Researcher: The target is the manganese transport regulator from Natranaerobiales.

Target sequence: MNKNEKDNRNEKDNRFENQGKEFYTDRGYEQIQKYDLTPSMEDYLEMIIRLSDQQGYTRVNRIAESLNVKPASVSKMIQKLSQKSYLKYEKYGMVHLTAKGQQIGEYLLERHHILEELLKTIGARGDLQREVERIEHHISYDNFMILSDFLDFLKDNPEILRQFHQYKQNKK

Starting minibinder: MSRRKRSRKRDRKRDRELDKLEKELDKFTVKYDEKADEVIEELEKLESSGYPKKRKKLEREFDEFDREYFRFLYLVLKFMEEEQ

Folding the sequences together gives this model.
């Protein structure tokens, strides 16, 4: 990947895609680094993108059921997210993500997936989805990228991962 | 002292008013969503059957209902912001 490429570069300088290895030169989109959402708002965007996958929109009652909250709470949150330009309430009650909302929502989904996979890879057990939900909101984008790189490193070096699991076995 | 008592009484009264407003918004939100589903289905039937005047009348009637709902939602949100 690196050498491939590209393009403006040499090895010390990276290009456009992939190069997150150059520490944060390709650290993702400016919007992801600077969004300002509470954990509750993040949970809503993540759910809305999951529910919108097939039709491109969702509805308040679907969101309320999926998050196990009252419809009124959903409507209030949808209005707040709309004021921040992450989504819009379209005619007939359709909830649509804006381009900004889609981008952040996709990041939130990827963050959840990578954190869960990292935990599984290092041997965590139990209700990992719930554990990730409790911590993911507090991990900055920059630190998430480091964790994502670490997961890639473990996947690329299965002997190192095996040594880690052996270490855990030998402690007891 | 009597000032402290009046402050707590006022806080409890506002909390109950908030609970009542949220309950009413909850009912209205469910009704709105169900009505929106019904209107979408009827608009599709009218489009398929070639009834443009009926379709336009239905859209106008829903637009009035839509404005009522979002006006109420906005008022509830403003009331909650005044708590802060």
């Amino acid at each position: 990947m690196n050498k491939n490429e590209k393009d403006n570069r040499n090895e010390k300088d990276n290009r456009f895609e992939n190069q997150g290895k150059e520490f944060y030169t390709d650290r993702g989109y400016e919007q992801i680094q600077k969004y300002d959402l509470t954990p509750s708002m993040e949970d809503y965007l993540e759910m809305i993108i999951r529910l919108s996958d097939q039709q491109g929109y969702t509805r308040v009652n679907r969101i309320a059921e999926s998050l196990n909250v009252k419809p009124a709470s959903v409507s209030k949150m949808i209005q707040k997210l709309s004021q921040k330009s992450y989504l819009k309430y379209e005619k007939y009650g359709m909830v649509h993500l804006t381009a900004k909302g889609q981008q952040i929502g996709e990041y939130l989904l990827e963050r959840h997936h990578i954190l869960e996979e990292l935990l599984k890879t290092i041997g965590a057990r139990g209700d990992l989805q719930r554990e990730v939900e409790r911590i993911e909101h507090h991990i900055s984008y920059d630190n998430f990228m480091i964790l994502s790189d670490f997961l890639d490193f473990l996947k690329d070096n299965p002997e190192i991962l095996r040594q880690f699991h052996q270490y855990k076995q030998n402690k007891k | 002292m009597s000032r402290r008592k009046r402050s707590r009484k006022r806080d409890r009264k506002r909390d109950r008013e908030l609970d009542k407003l949220e309950k009413e918004l909850d009912k209205f939100t469910v009704k709105y969503d169900e009505k929106a589903d019904e209107v979408i289905e009827e608009l599709e039937k009218l489009e398929s059957s070639g009834y443009p005047k009926k379709r336009k009348k239905l859209e106008r009637e829903f637009d009035e209902f839509d404005r009522e709902y979002f006006r109420f939602l906005y008022l509830v949100l403003k009331f909650m912001e005044e708590e802060q």

Everything said here about structures and binding comes from computational prediction, not measurement.

The first trial is D37E+V39T, in the binder's first helix. D37 forms a salt bridge with the target's R59, and V39 lies against the target's Y92. How is the thermodynamic favourability of binding affected?

Modeller: It is predicted to go up, so this design becomes the template for further substitutions. E37 rests against R59 without the salt bridge, and T39 keeps the Y92 contact. The binder's Y32 loses its hydrogen bond to the backbone of target G93. These contacts do not explain the gain, and neither substitution can be credited alone.

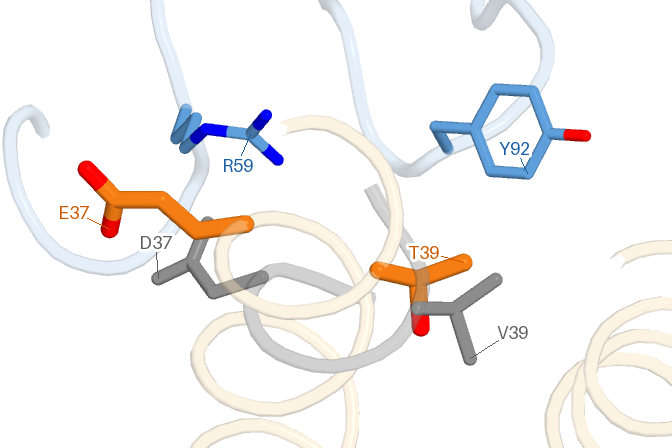
D37E+V39T beside target R59 and Y92, with old side chains in gray, new ones in orange and target residues in blue. Dashes in these pictures mark polar contacts in a single prediction; the description keeps to bonds found in a majority of the models.

Researcher: F62, in the binder's second helix, also packs against target Y92. Is complex formation favoured or disfavoured by F62T?

Modeller: Strongly disfavoured, in the prediction. No reliable binding pose emerges. A small, polar threonine probably cannot replace the broad surface that phenylalanine offers the tyrosine ring, and the binder's own packing may also suffer.

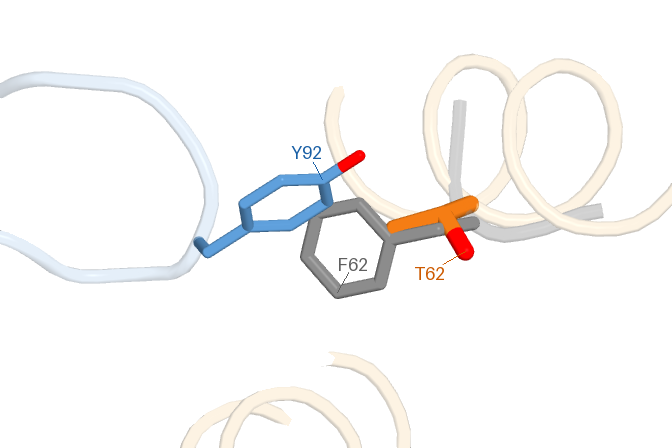
F62T with target Y92.

Researcher: Take Y32Q+L43M+Y74F. The old residues touch the target's G93, Y92 and Q79, respectively. Is binding increased, decreased or unchanged?

Modeller: Predicted binding is decreased. Q32 hydrogen-bonds to target Y89, F74 keeps the Q79 contact, and M43 only grazes Y92. The binder's E59 gains a salt bridge to target K91, while its D33 stops packing against target R59. The new polar contacts may not repay the lost packing, though the three substitutions cannot be separated.

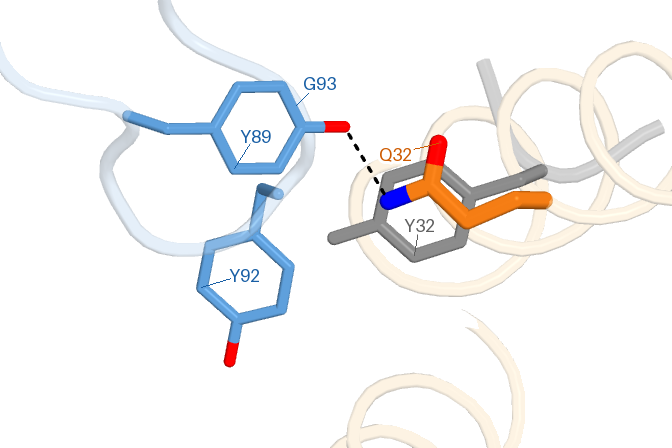
Y32Q near target Y89, Y92 and G93.

Researcher: The binder's D26 lies against the target's K70 and A72 and hydrogen-bonds to the A72 backbone. Does D26S help or hurt?

Modeller: It helps predicted binding and enters the template. S26 keeps the backbone hydrogen bond and now sits against target P71, while the binder's T29 gains a hydrogen bond to target S75. Serine probably fits the start of this target helix more closely, bonding without having to bury a charge.

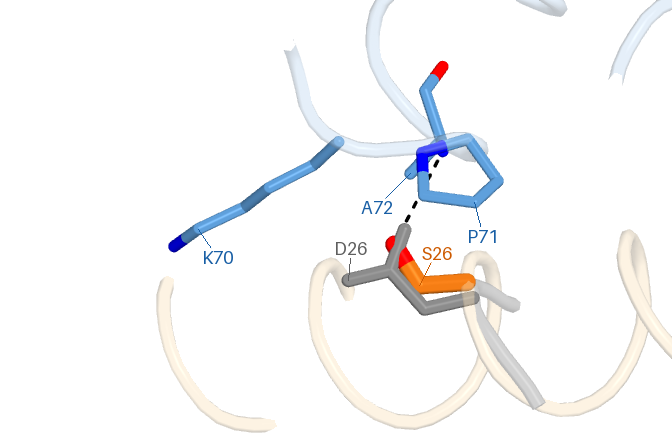
D26S with target K70, P71 and A72.

Researcher: That T29 packs against the target's V60 and P71, besides bonding to S75. What does T29S do to the favourability of binding?

Modeller: The computed favourability goes down. S29 merely brushes P71 and S75, losing both the packing and the hydrogen bond. In this template, threonine's methyl group may fill the space and hold the hydroxyl in position.

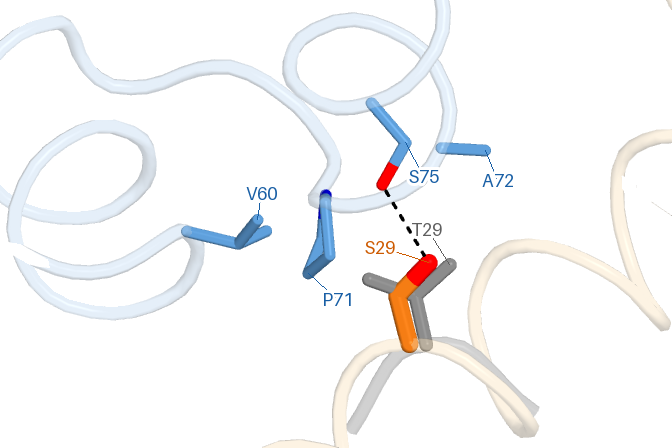
T29S among target V60, P71, A72 and S75.

Researcher: Consider E22N+L77M. E22 hardly reaches target A72, while L77, in the second helix, lies against target K76 and Q79. Is the complex favoured or disfavoured?

Modeller: The prediction favours it, and both substitutions are carried forward. N22 meets target K70, and M77 spreads across A72, S75 and K76. The binder's L25 and T29 gain packing on target P71 and N61, and its E37 bonds to target Y57. The hydrogen bonds from binder S26 and T29 go, as does the salt bridge from binder D33 to target R59. Broader packing may outweigh those losses, with flexible methionine following the helix surface, but its share is not isolated.

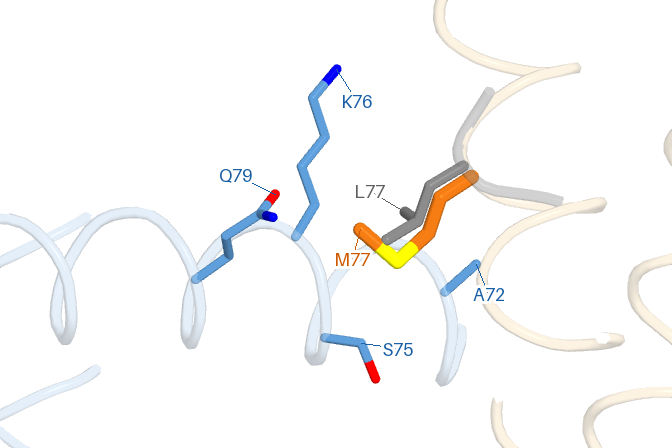
L77M with target A72, S75, K76 and Q79, the old binder overlaid on the new pose.

Researcher: In the template, T29 touches the target's V60, N61 and P71, V30 skims N61, and M80 rests on A72. How would you classify binding with T29S+V30S+M80E?

Modeller: As greatly decreased, by prediction. S29 keeps only N61, S30 hydrogen-bonds to N61, and E80 scarcely reaches A72. The binder's D33 also loses its bond to the N61 backbone. Shedding nonpolar contact at both 29 and 80 may be too costly in this pose.

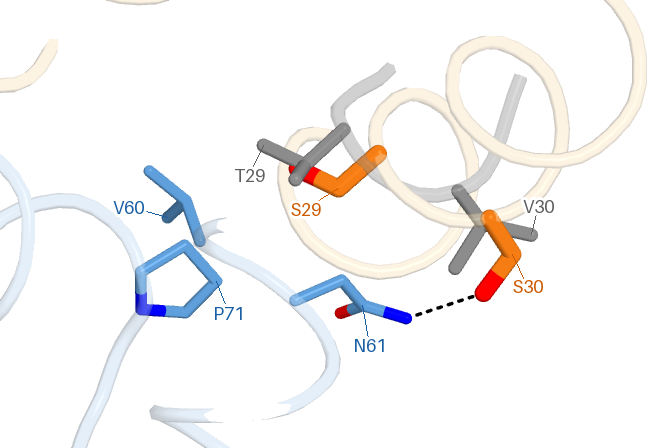
T29S+V30S near target V60, N61 and P71.

Researcher: The binder's L25 covers target P71 and A72, and its M77 covers A72, S75 and K76. Does L25V+M77L hurt or help?

Modeller: It hurts modelled binding. V25 loses P71, L77 loses A72, and the pose shifts. The binder's N22 and S26 gain hydrogen bonds to target K76 and the A72 backbone, but packing on target K70, N61 and R59 is lost. Both new side chains are shorter and probably cover this surface less well.

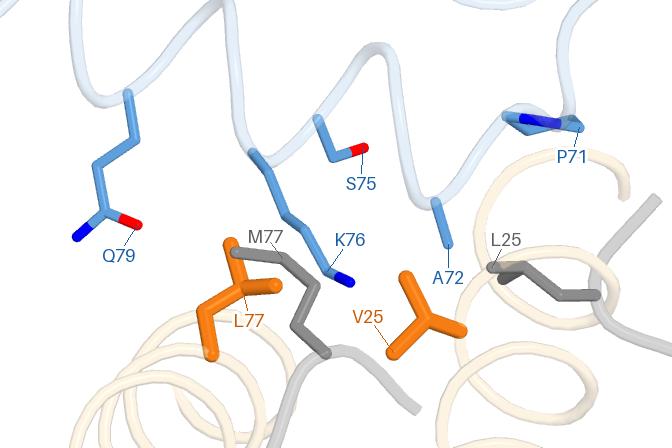
L25V+M77L with target P71, A72, S75, K76 and Q79.

Researcher: What about V30S+A36G+M80E? V30 is at the edge of target N61, A36 lies against target Y92, and M80 against target A72. Which way does favourability move?

Modeller: Up, according to the prediction, and this becomes the template. The pose shifts, and E80 forms a salt bridge with target K76. The binder's N22 hydrogen-bonds to that lysine, L25 trades P71 for it, and S26 regains the A72 backbone. S30 and G36 touch the target only lightly.

V30S+M80E fared badly alongside T29S, so context matters. Keeping threonine, adding glycine, or both may let the binder settle where the glutamate reaches K76.

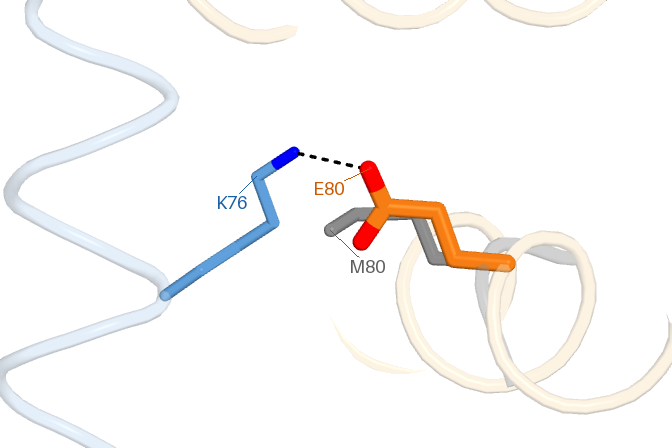
M80E with target K76, the old binder overlaid on the new pose.

Researcher: Now T29 sits against the target's V60 and P71, and Y74 has no lasting target contact. Does T29S+Y74N favour or disfavour the complex?

Modeller: Neither; predicted formation is about the same, and the template stays. S29 loses V60 but keeps P71 and hydrogen-bonds to target S75, while N74 bonds to target Q79. The binder's D33 picks up V60 and loses its backbone bond to target R59. Gains and losses seem to cancel.

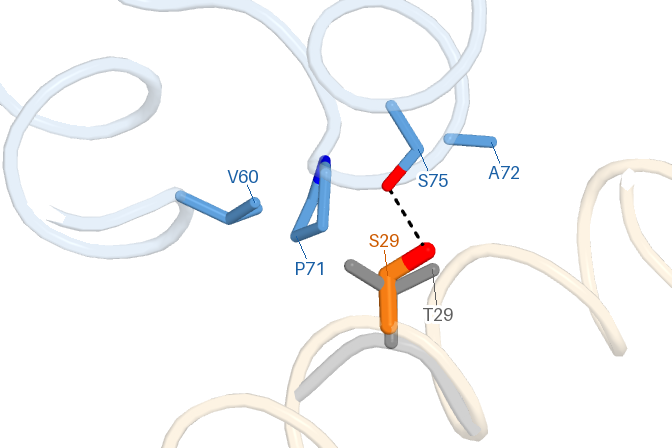
T29S with target V60, P71, A72 and S75.

Researcher: E59K+F62N+Y69V alters the second helix. The binder's E59 grazes target Y92, F62 packs against it, and Y69 hydrogen-bonds to target S75. Is binding increased, decreased or unchanged?

Modeller: Sharply decreased in the model, which finds no dependable pose. As with F62T, a small polar residue replaces the ring beside Y92, which might be enough. Placing a lysine near target K91 and removing the Y69 ring could add to the damage.

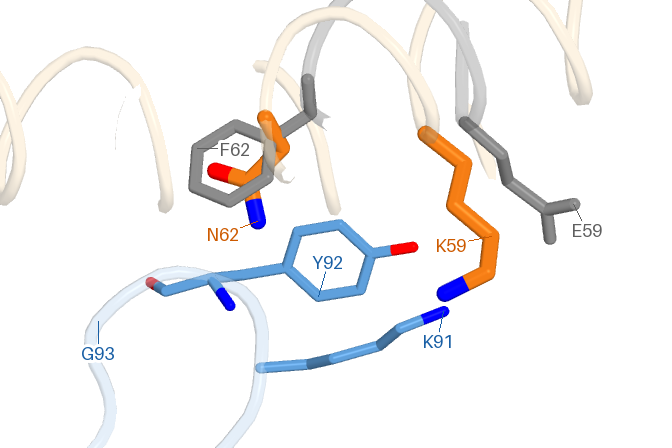
E59K+F62N near target K91, Y92 and G93, the variant overlaid on the earlier pose.

Researcher: The binder's R71 makes no consistent contact with the target. Does R71E help or hurt?

Modeller: Neither, as predicted, so it is not kept. E71 also stays clear of the target, which presumably explains why reversing the charge matters so little.

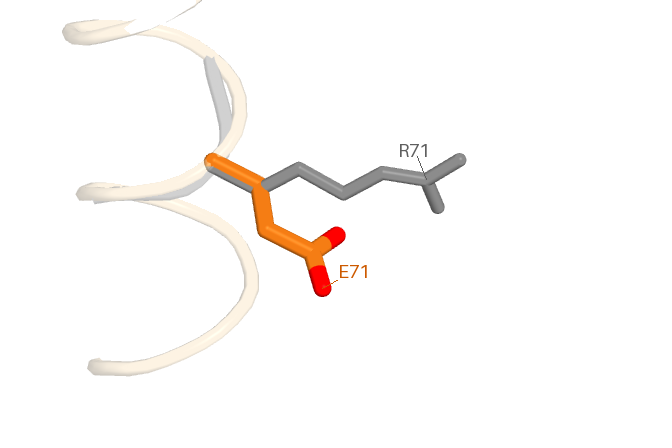
R71E, with no target residue near enough to draw.

Researcher: The binder's S26 touches target P71 and bonds to the A72 backbone. How does S26L affect the favourability of binding?

Modeller: It is predicted to fall steeply. L26 still touches P71, but its side chain cannot hydrogen-bond. Binder N22 and L25 lose target K76, and D33 loses its backbone bond to target R59; new contacts with target P71, N61 and Y57 do not compensate. Aspartate and serine can both accept a backbone hydrogen bond here, whereas bulky leucine probably displaces the helix.

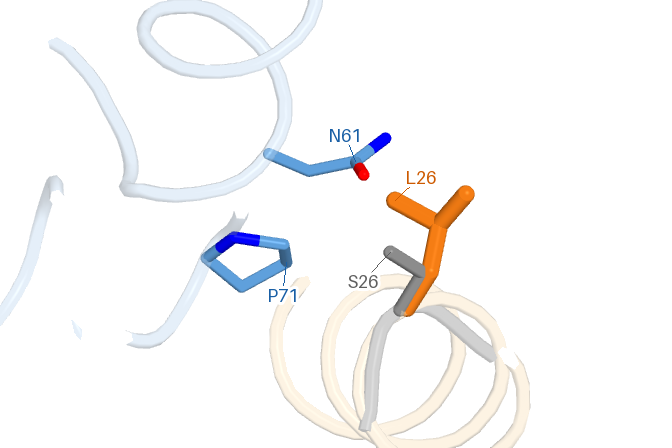
S26L with target N61 and P71, the old binder overlaid on the new pose.

Researcher: And T29S alone on this template, where T29 packs against target V60 and P71? Is the complex favoured or disfavoured?

Modeller: Neither; computed formation is essentially unaffected, and threonine stays. S29 gives up V60, keeps P71 and gains a hydrogen bond to target S75. Earlier, the same substitution removed that bond, so its cost seems to depend on whether the pose lets serine reach S75.

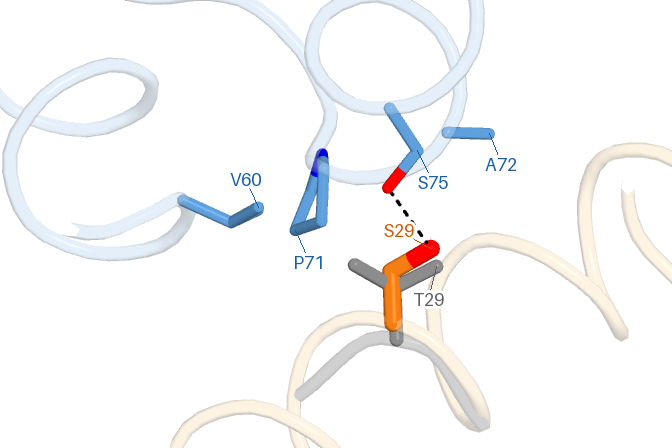
T29S beside target V60, P71, A72 and S75.

Researcher: Take L25H+S30A+E80D. L25 lies on the target's A72 and K76, S30 brushes N61 and P71, and E80 pairs with K76. How do you classify the effect?

Modeller: Predicted binding is greatly decreased. H25 moves onto P71 and A72, bonding to the A72 backbone, A30 skims N61, and D80 keeps the salt bridge. Binder E37 gains one with target R59, but Y69 loses its bond to target S75, and L73 comes off K76. Lost nonpolar cover over the lysine's long side chain is a plausible cause, though no single substitution can be blamed.

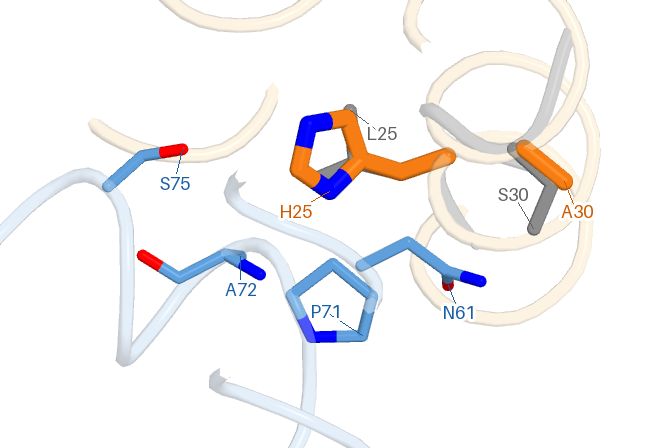
L25H+S30A with target N61, P71, A72 and S75, the old binder overlaid on the new pose.

Researcher: The binder's D66 has no persistent target contact. Does D66E hurt or help?

Modeller: Neither, in the prediction, and the template stands. E66 finds no stable partner on the target. The binder's Y69 loses its hydrogen bond to target S75, hinting that this bond contributes little.

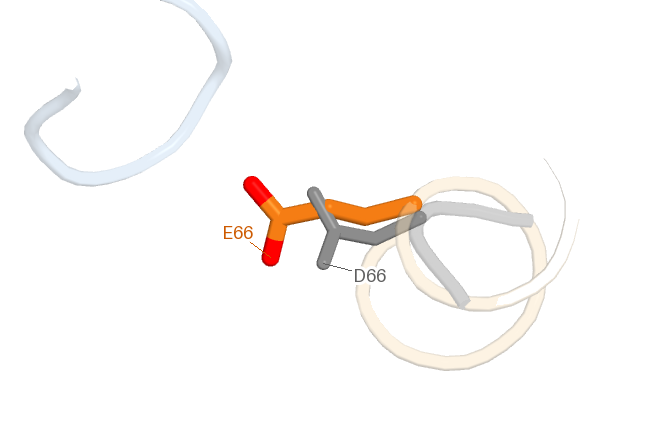
D66E, with no target residue within drawing range.

Researcher: With T29 against target V60 and P71, and Y69 bonded to target S75, how does T29S+Y69F affect favourability?

Modeller: It is predicted to be about the same, so neither is adopted. F69 only brushes target S75 and Y89, while S29 touches P71 and bonds to S75. Binder S30 gains a backbone bond to target N61, and D33 picks up V60. Since T29S alone is neutral here, the Y69 hydroxyl looks dispensable in this setting.

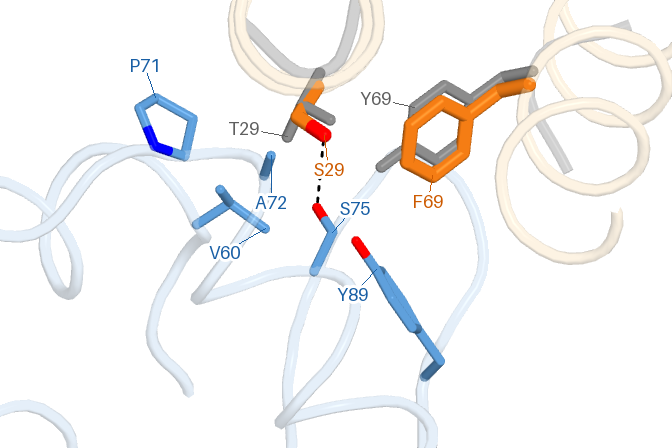
T29S+Y69F with target V60, P71, A72, S75 and Y89.

Researcher: Which design is best overall?

Modeller: The template from the ninth trial, carrying E22N+D26S+V30S+A36G+D37E+V39T+L77M+M80E. Its predicted binding is far better than the starting design's, and its interface is modelled with confidence.

Final sequence: MSRRKRSRKRDRKRDRELDKLNKELSKFTSKYDEKGEETIEELEKLESSGYPKKRKKLEREFDEFDREYFRFLYLVMKFEEEEQ

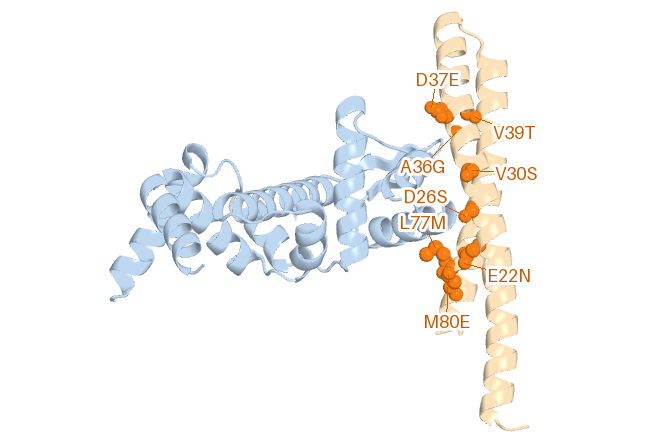
The final complex, with the target in pale blue, the binder in pale orange and side chains that differ from the start as orange spheres.

Researcher: What does this target want from a binder?

Modeller: The predictions favour a largely nonpolar cradle for target Y92, built from the binder's F62, I40 and L43, with threonine tolerated at 39. At the target's P71 and A72, they favour a small hydrogen-bonding residue at binder position 26. Threonine is the safer choice at 29, since serine matches it only in some poses.

Target K76 appears best served by the binder's L25, L73 and M77 along its side chain, with N22 and E80 as polar partners. Binder D33 holds target R59 and N61, and Y32 and F70 cover target G93 and Y89, although D33 and F70 are never varied. Binder positions 66 and 71 tolerate the changes tried.

The predictions argue against small polar residues at 62, a bulky nonpolar one at 26 and, less certainly, replacing L25 or shortening M77. They also discourage giving up packing for extra hydrogen bonds or salt bridges, which several of the poorer designs gain.